# Editing a nanobody against Cmr5

The target was the bacterial CRISPR type III-B/RAMP module-associated protein Cmr5.

Target sequence: MNMAQYTNLDIRCAELGRMLAQIQDDKNKPIEEKAINESLAVLEEQGPYAMFLYLRARHNNIAGKAGQHVYEFLKSVFDDKVDNESDILKAIKSLANSDLDDLLFARDLLRTALAYARYHLKAKSEGS

Starting nanobody, numbered sequentially along the chain: QWQLVESGGGLVQAGGSLRLSCTASGFTVSDYLMGWYRQTAGNEREWVAFIFFLGLTNYADSVKGRFTISRDNAKNTVYLQMNSLKPEDTAVYYCATNDGFGNRKYSWGQGTPVTVSS

Predicted starting complex, target first:
């Protein structure tokens, strides 16, 4: 194993974070830092499945686009362990049924990506 | 009104090529994970290819190396270049996206039929 493989995943998490921070709903309203902060809290307490249920319930205007971005990321990392239906909840279930280590790894990657998204949103609000 | 319109299907002999087009109106294709799907009579729709937000692509094993998905953002259009066609590729082809939770958001209209004769 070399450090380039780990660095590549961190760079990919940073890119996911940037994409999440740029989400706008169908009325061109941008995602708020609050949605990211709350997502991080639910992710840490309950896991990624609960986090997406929470997003759909409380931030429905952007939950779908967030789901598509995270689905693309998980598909790129886990490939055949993720189905081809572009369904983030089903993707998370597939990882949970596959291997506990994979689900825990996905959780770590999403935490990292959401942390990057939060930094992007803080920079955006402070540079007004 | 938000729409996706598929075109470019037809009748072609095995080994031939076709290029399918999917033009969007009312929304921007680069804002969504866009895919091509196909369906034969009496079967469920089958995923063929995705084009991702940054232009990366993914393909079903049955079409790898033969099909290429691409996107022209200026024309708001997604393409499927199909080479080395086989009779097994005969289907109605659809482009689509969904709501991130497995529910169809756009398309599943009429699609564009492709027939590959032996």
């Amino acid at each position: 194993m070399n450090m380039a493989q780990y660095t590549n995943l961190d760079i990919r998490c940073a890119e996911l974070g940037r994409m999440l921070a740029q989400i706008q709903d169908d009325k061109n309203k941008p995602i708020e830092e609050k949605a990211i902060n709350e997502s991080l809290a639910v992710l840490e307490e309950q896991g990624p499945y609960a986090m997406f249920l929470y997003l759909r319930a409380r931030h429905n205007n952007i939950a779908g686009k967030a789901g598509q971005h995270v689905y693309e990321f998980l598909k790129s990392v886990f490939d055949d362990k993720v189905d081809n239906e572009s369904d983030i909840l089903k993707a998370i279930k597939s990882l949970a049924n596959s291997d506990l280590d994979d689900l825990l790894f996905a959780r770590d990657l999403l935490r990292t990506a959401l942390a990057y998204a939060r930094y992007h949103l803080k920079a955006k609000s402070e540079g007004s | 009104q938000w729409q996706l319109v598929e075109s470019g299907g037809g009748l072609v002999q095995a080994g031939g090529s076709l290029r399918l087009s999917c033009t969007a109106s009312g929304f921007t294709v680069s804002d969504y994970l866009m895919g091509w799907y196909r369906q034969t009579a009496g079967n469920e729709r089958e995923w063929v290819a995705f084009i991702f937000f940054l232009g990366l692509t993914n393909y079903a094993d049955s079409v790898k190396g033969r099909f290429t998905i691409s996107r022209d953002n200026a024309k708001n259009t997604v393409y499927l270049q199909m080479n080395s066609l086989k009779p097994e590729d005969t289907a109605v082809y659809y482009c689509a996206t969904n709501d991130g939770f497995g529910n169809r958001k756009y398309s599943w209209g009429q699609g564009t039929p492709v027939t590959v004769s032996s």

All structures and binding effects described here were computed, and none was measured.

## CDR2, CDR3 and the target's helices

Trial 1 combined Phe53Pro, Gly102Asp and Lys105Tyr, which were predicted to hinder this nanobody's binding severely. In the starting design, binder Phe53 in CDR2 lay against target Met19, Gln68, His69 and Glu72, and its backbone hydrogen-bonded to Glu72. In CDR3, Gly102 grazed the target loop from Glu85 to Asp87, while Lys105 formed a salt bridge with target Asp26. The variant could not be placed reliably on the target. Proline lacks a backbone amide hydrogen, aspartate brings negative charge toward an acidic loop, and tyrosine cannot replace a salt bridge, so any of the three may have contributed.

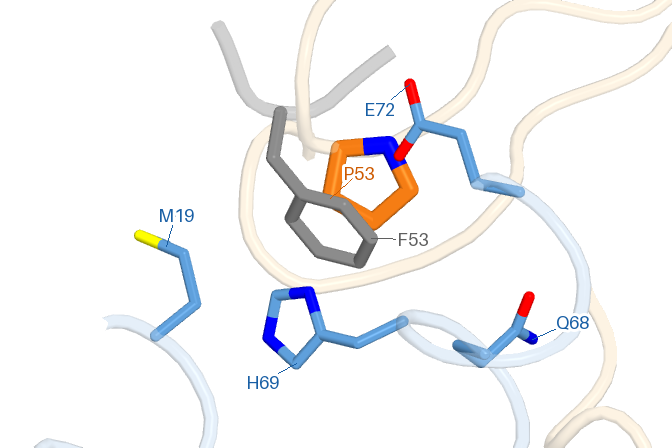
Phe53Pro beside target Met19, Gln68, His69 and Glu72, with the old side chain in gray, the new one in orange and target residues in blue. Here and below, any dashes link polar atoms that lie close in one sampled model; a bond that most other predictions lack is treated as absent in the text.

In trial 2, Phe52Leu, Gly102Ser and Lys105Tyr were a large loss for predicted binding. Binder Phe52 had rested on target Glu72 and Lys75, whose side chains offer hydrocarbon segments to a flat ring. Leucine may have covered them less well, and the charge at binder position 105 was again removed. With no dependable model of the complex, these effects could not be separated.

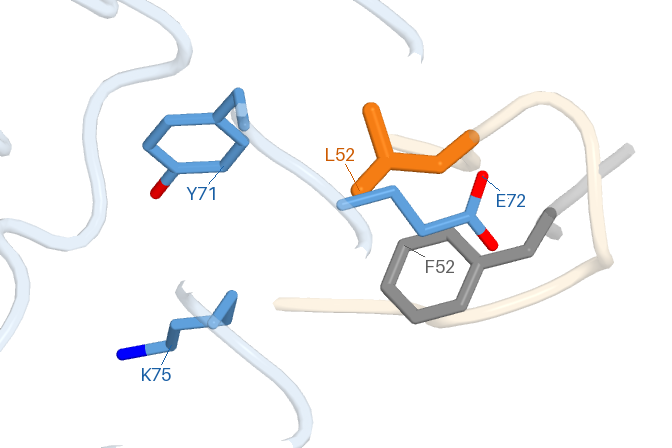
Phe52Leu in the binder, with target Tyr71, Glu72 and Lys75.

Trial 3 introduced Leu33Tyr, Phe53Tyr and Phe101His. Computed affinity worsened sharply. Binder Leu33 had touched target Tyr71, and binder Phe101 had occupied a largely nonpolar patch formed by target Phe52, Arg56, Ala63, Gly64, Ile88 and Leu89. All three edits added polar groups, which are costly to bury without hydrogen-bond partners. That was a plausible cause, although no trustworthy pose emerged to support it.

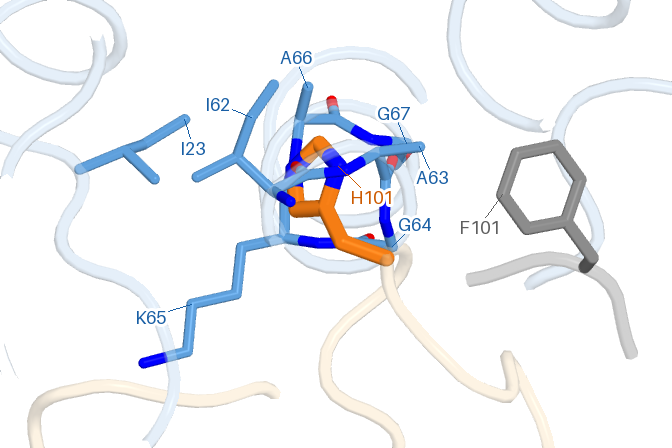
Phe101His, with the variant laid onto the earlier design's pose, near target Ile23 and the stretch from Ile62 to Gly67.

For this binder, Phe53Leu with Gly102Ser in trial 4 greatly hindered modelled binding. One edit removed the ring beside target Gln68 and His69, and the other added a side chain next to the target's acidic loop. The variant's placement was too uncertain to implicate either. The starting sequence remained the working design.

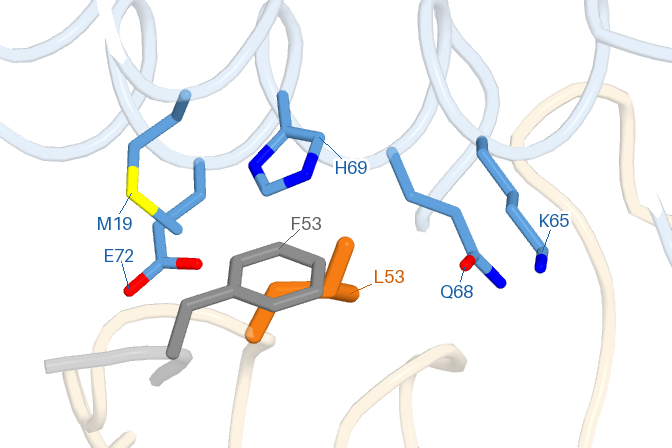
Phe53Leu with target Met19, Lys65, Gln68, His69 and Glu72.

## The edge of CDR3

Arg104Lys, alone in trial 5, was a gain for predicted binding. Neither residue made a lasting contact with the target, and both are positively charged. The changes appeared elsewhere: binder Phe52 reached target Ser86, and binder Leu54 gained packing and a backbone hydrogen bond with target Glu72. Meanwhile binder Phe53 stopped packing against Glu72, and binder Thr97 lost its hydrogen bond to target Gln68. This suggested a shift in how the nanobody sat, though the contacts did not explain how lysine caused it. The variant became the working design.

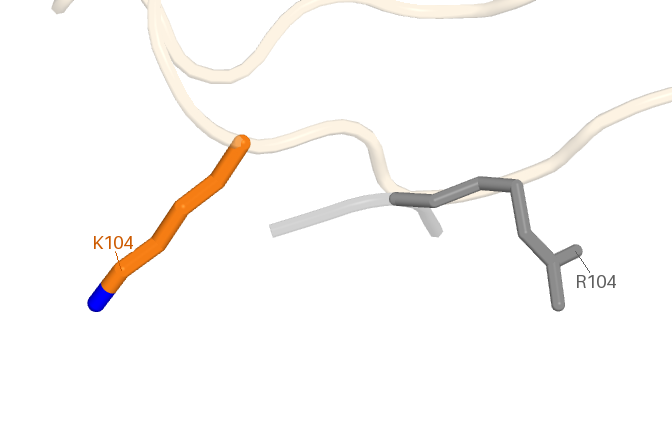
Arg104Lys, with the old binder laid onto the new pose and no target residue close enough to be drawn.

## Target Gln68 and the loop around Ser86

Trial 6 applied Phe50Asn, Phe53Leu and Asn98Asp. Expected affinity fell steeply. In the working design, binder Phe50 met target Ser86, binder Phe53 lay on target Gln68 and His69, and the backbone of binder Asn98 hydrogen-bonded to Gln68. No reliable complex was obtained. Removing two rings while adding negative charge near an acidic surface may have been too costly.

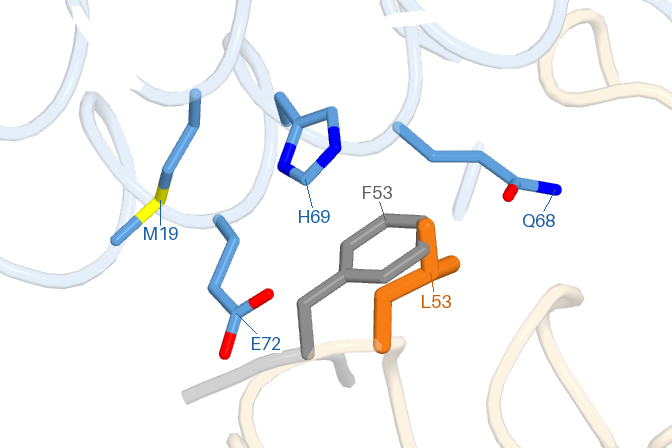
Phe53Leu near target Met19, Gln68, His69 and Glu72.

Trial 7 tested Phe53Leu by itself, and for this binder it strongly hindered predicted binding. The modelled nanobody no longer settled convincingly on the target. Leucine can still make the backbone hydrogen bond to target Glu72, so the likelier explanation was that this particular design relied on the ring's fit against target Gln68 and His69.

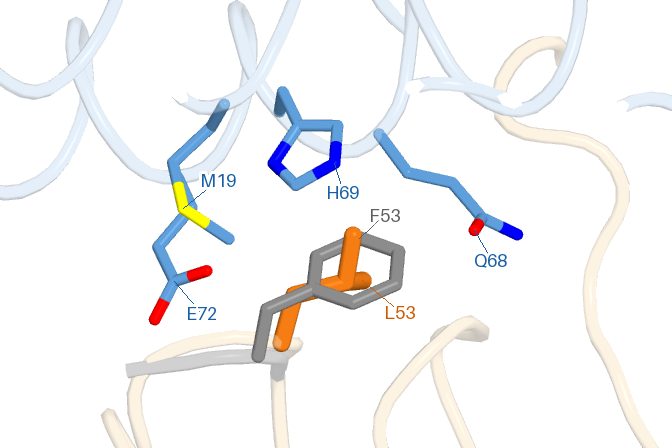
The Phe53Leu edit facing target Met19, Gln68, His69 and Glu72.

Gly102Ser, the only edit in trial 8, was a large loss for computed binding. Binder Gly102 had merely brushed target Ser86 and Asp87, yet replacing it left no credible pose. Glycine fits tight spaces and adopts backbone angles that other residues resist, so it may have supported the shape of CDR3. A residue can matter even when it makes little contact.

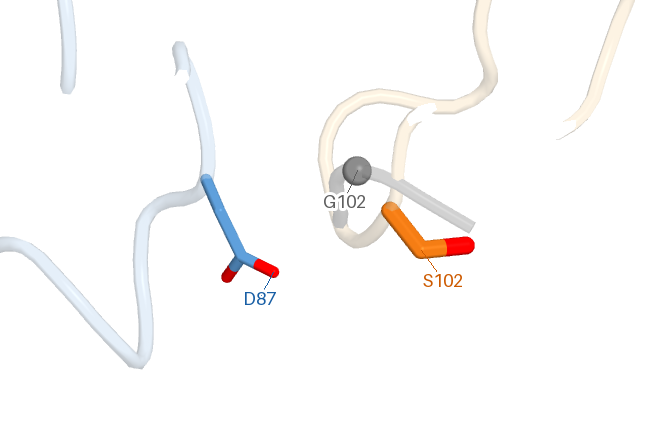
Gly102Ser beside target Asp87.

Trial 9 brought together Phe27Pro, Phe53Leu and Asn98Asp. Predicted affinity worsened greatly, and the bound arrangement was uncertain. Binder Phe27 had no persistent target contact, although proline could have distorted CDR1. Phe53Leu had already been damaging on this background, so the trial said little about its companions. The working design still carried only Arg104Lys.

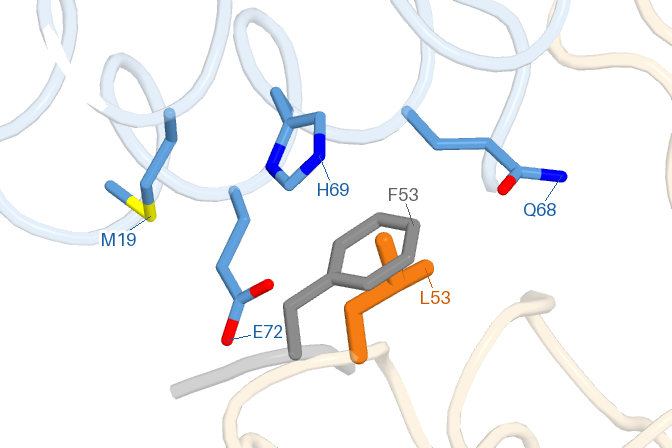
Phe53Leu shown with target Met19, Gln68, His69 and Glu72.

## CDR1 and the patch around target Phe52

In trial 10, Leu33Ile, Asn58Pro and Phe101Ile together helped this nanobody's predicted binding. Binder Leu33 had been touching only target Gln68. Ile33, which branches closer to the backbone, lay against target Gln68, Tyr71, Glu72 and Ser86 and made a backbone hydrogen bond to Gln68. Binder Pro58 gave up the asparagine's hydrogen bonds to target Tyr71 and the Asn84 backbone, and had no stable contact of its own. Binder Ile101 stayed on target Phe52, Arg56, Ala63 and Gly64, losing Ile88 and Leu89 but adding a backbone hydrogen bond to Arg56.

Elsewhere, binder Tyr37 hydrogen-bonded to the target's Asn84 backbone, and binder Phe50 gained target Tyr71 and Asn84. Binder Trp2 and Tyr32 lost their contacts with target Asp26, and Tyr32 also left target Lys65. Closer packing around target Tyr71 may have outweighed these losses, but no single edit could be credited. All three entered the working design.

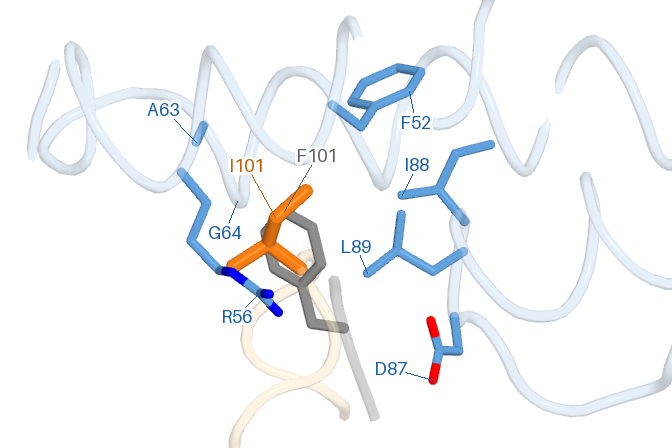
Phe101Ile among target Phe52, Arg56, Ala63, Gly64, Asp87, Ile88 and Leu89.

Tyr32Arg in trial 11 was roughly binding-neutral in the prediction. Binder Tyr32 had leaned on target Gln68, whereas arginine only skimmed target Asp26, Lys65 and Gln68. Any attraction to the aspartate may have been offset by the nearby lysine or by lost packing. The edit was not kept.

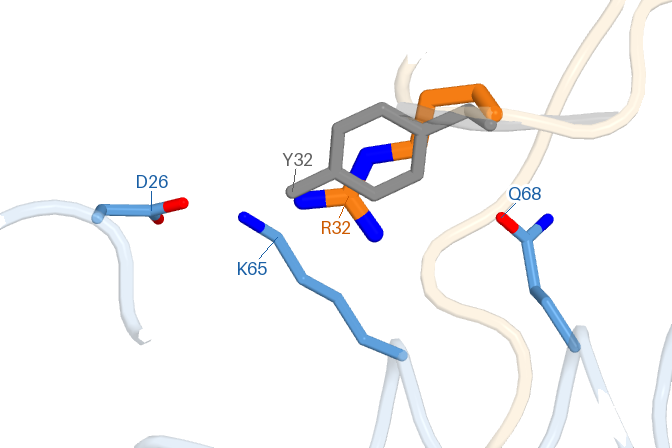
Tyr32Arg with target Asp26, Lys65 and Gln68.

## Across the helices and the Asn84 loop

Trial 12 made the edits Phe50Leu, Phe53Tyr and Asn98Leu. Modelled affinity dropped far below that of the working design. Binder Phe50 had spanned target Tyr71, Asn84 and Glu85, and binder Phe53 had covered target Gln68, His69 and Glu72. Binder Asn98 had contacted target Gln68 and Ser86. Leucine at position 50 may have been too small to bridge helix and loop, or the new hydroxyl at 53 may have fitted poorly. No pose was firm enough to tell.

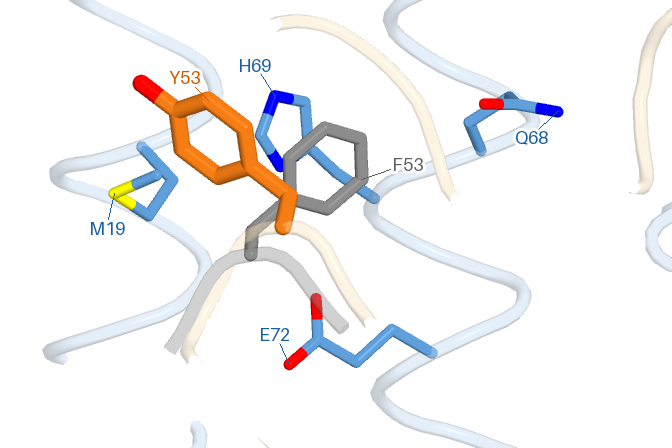
Phe53Tyr, with the variant laid onto the earlier design's pose, beside target Met19, Gln68, His69 and Glu72.

For this binder, trial 13's Phe50Tyr, Asp99Glu and Ile101Trp were predicted to hinder binding severely. Binder Asp99 had only lightly touched target Gly64 and Lys65, while binder Ile101 sat in the patch around target Phe52. Every edit enlarged a side chain, and tryptophan may have overfilled a site that accepted phenylalanine and isoleucine. Crowding remained an inference, since the variant had no well-defined placement. The working design was unchanged.

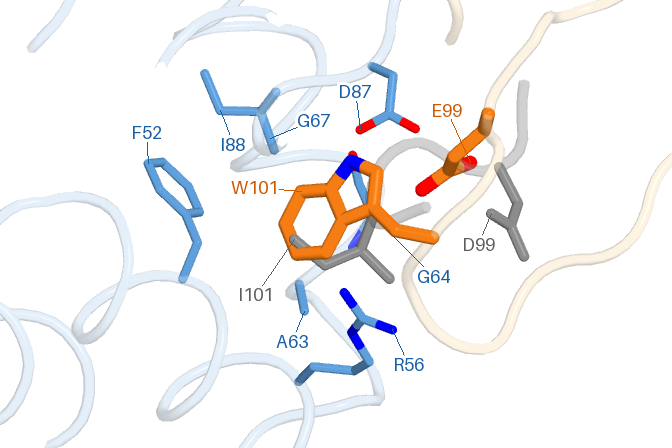
Ile101Trp and Asp99Glu with target Phe52, Arg56, Ala63, Gly64, Gly67, Asp87 and Ile88.

In trial 14, Phe53Leu with Asn98Phe was a gain for computed binding. Binder Leu53 no longer packed against target Glu72, but kept the backbone hydrogen bond to it and still lay on target Gln68 and His69. Binder Phe98 preserved the backbone hydrogen bond to Gln68 and extended its packing from target Ser86 to Glu85. Binder Ile101 gained target Ile88, binder Ile33 lost its packing with Gln68, and binder Asp31 came close to the like charge of target Asp26.

Both edits were carried forward, even though Phe53Leu alone had been harmful in trial 7. The new ring at position 98 may have compensated, or the edits from trial 10 may have made leucine acceptable. An edit's result on one background need not hold on another.

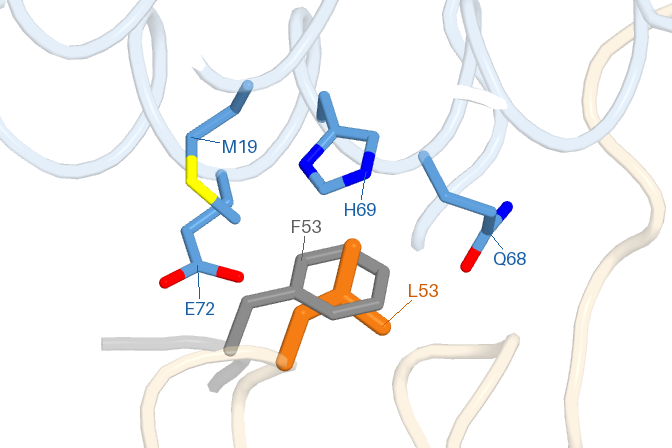
Phe53Leu alongside target Met19, Gln68, His69 and Glu72.

Trial 15 introduced Tyr32Lys. Predicted affinity worsened sharply. The edit removed the binder ring resting on target Gln68, and no reliable pose remained. Positive charge alone was an unconvincing explanation, because arginine had been tolerated here on the previous working design. The contacts did not account for the size of the loss, and Tyr32 stayed.

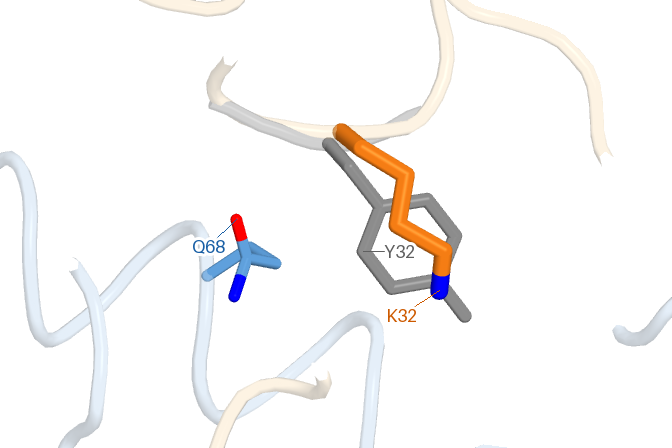
Tyr32Lys, with the variant laid onto the earlier design's pose, next to target Gln68.

## The whole interface

The best design overall came from trial 14 and carried Leu33Ile, Phe53Leu, Asn58Pro, Asn98Phe, Phe101Ile and Arg104Lys. Its predicted binding was far better than that of the start, and its interface was modelled with moderate confidence.

Final sequence: QWQLVESGGGLVQAGGSLRLSCTASGFTVSDYIMGWYRQTAGNEREWVAFIFLLGLTPYADSVKGRFTISRDNAKNTVYLQMNSLKPEDTAVYYCATFDGIGNKKYSWGQGTPVTVSS

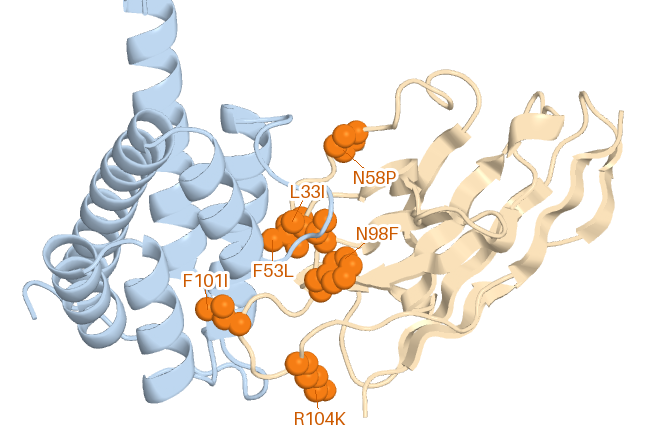
The final complex, with the target in pale blue, the binder in pale orange and the side chains that differ from the start as orange spheres.

Along the target helix from Gln68 to Lys75, the predictions favored nonpolar binder side chains backed by main-chain hydrogen bonds. Binder Ile33, Phe52 and Leu53 supplied packing, while the backbones of binder positions 33 and 98 bonded to target Gln68, and those of 53 and 54 to target Glu72. Against the target loop from Asn84 to Ser86, the favored design presented aromatic Trp47, Phe50 and Phe98, with a hydrogen bond from Tyr37. The patch around target Phe52 suited a hydrophobic residue at binder position 101, either isoleucine or phenylalanine. Nearby in CDR3, the predictions preferred glycine at 102 and lysine at 104.

The clearest binder edits to avoid were Gly102Ser and Tyr32Lys, along with Phe53Leu unless it had the support found in the final design. Proline or tyrosine at 53, histidine or tryptophan at 101, aspartate at 98, and replacements of Phe50, Phe52 or Lys105 also warranted caution, although their predicted losses came only in combination with other edits.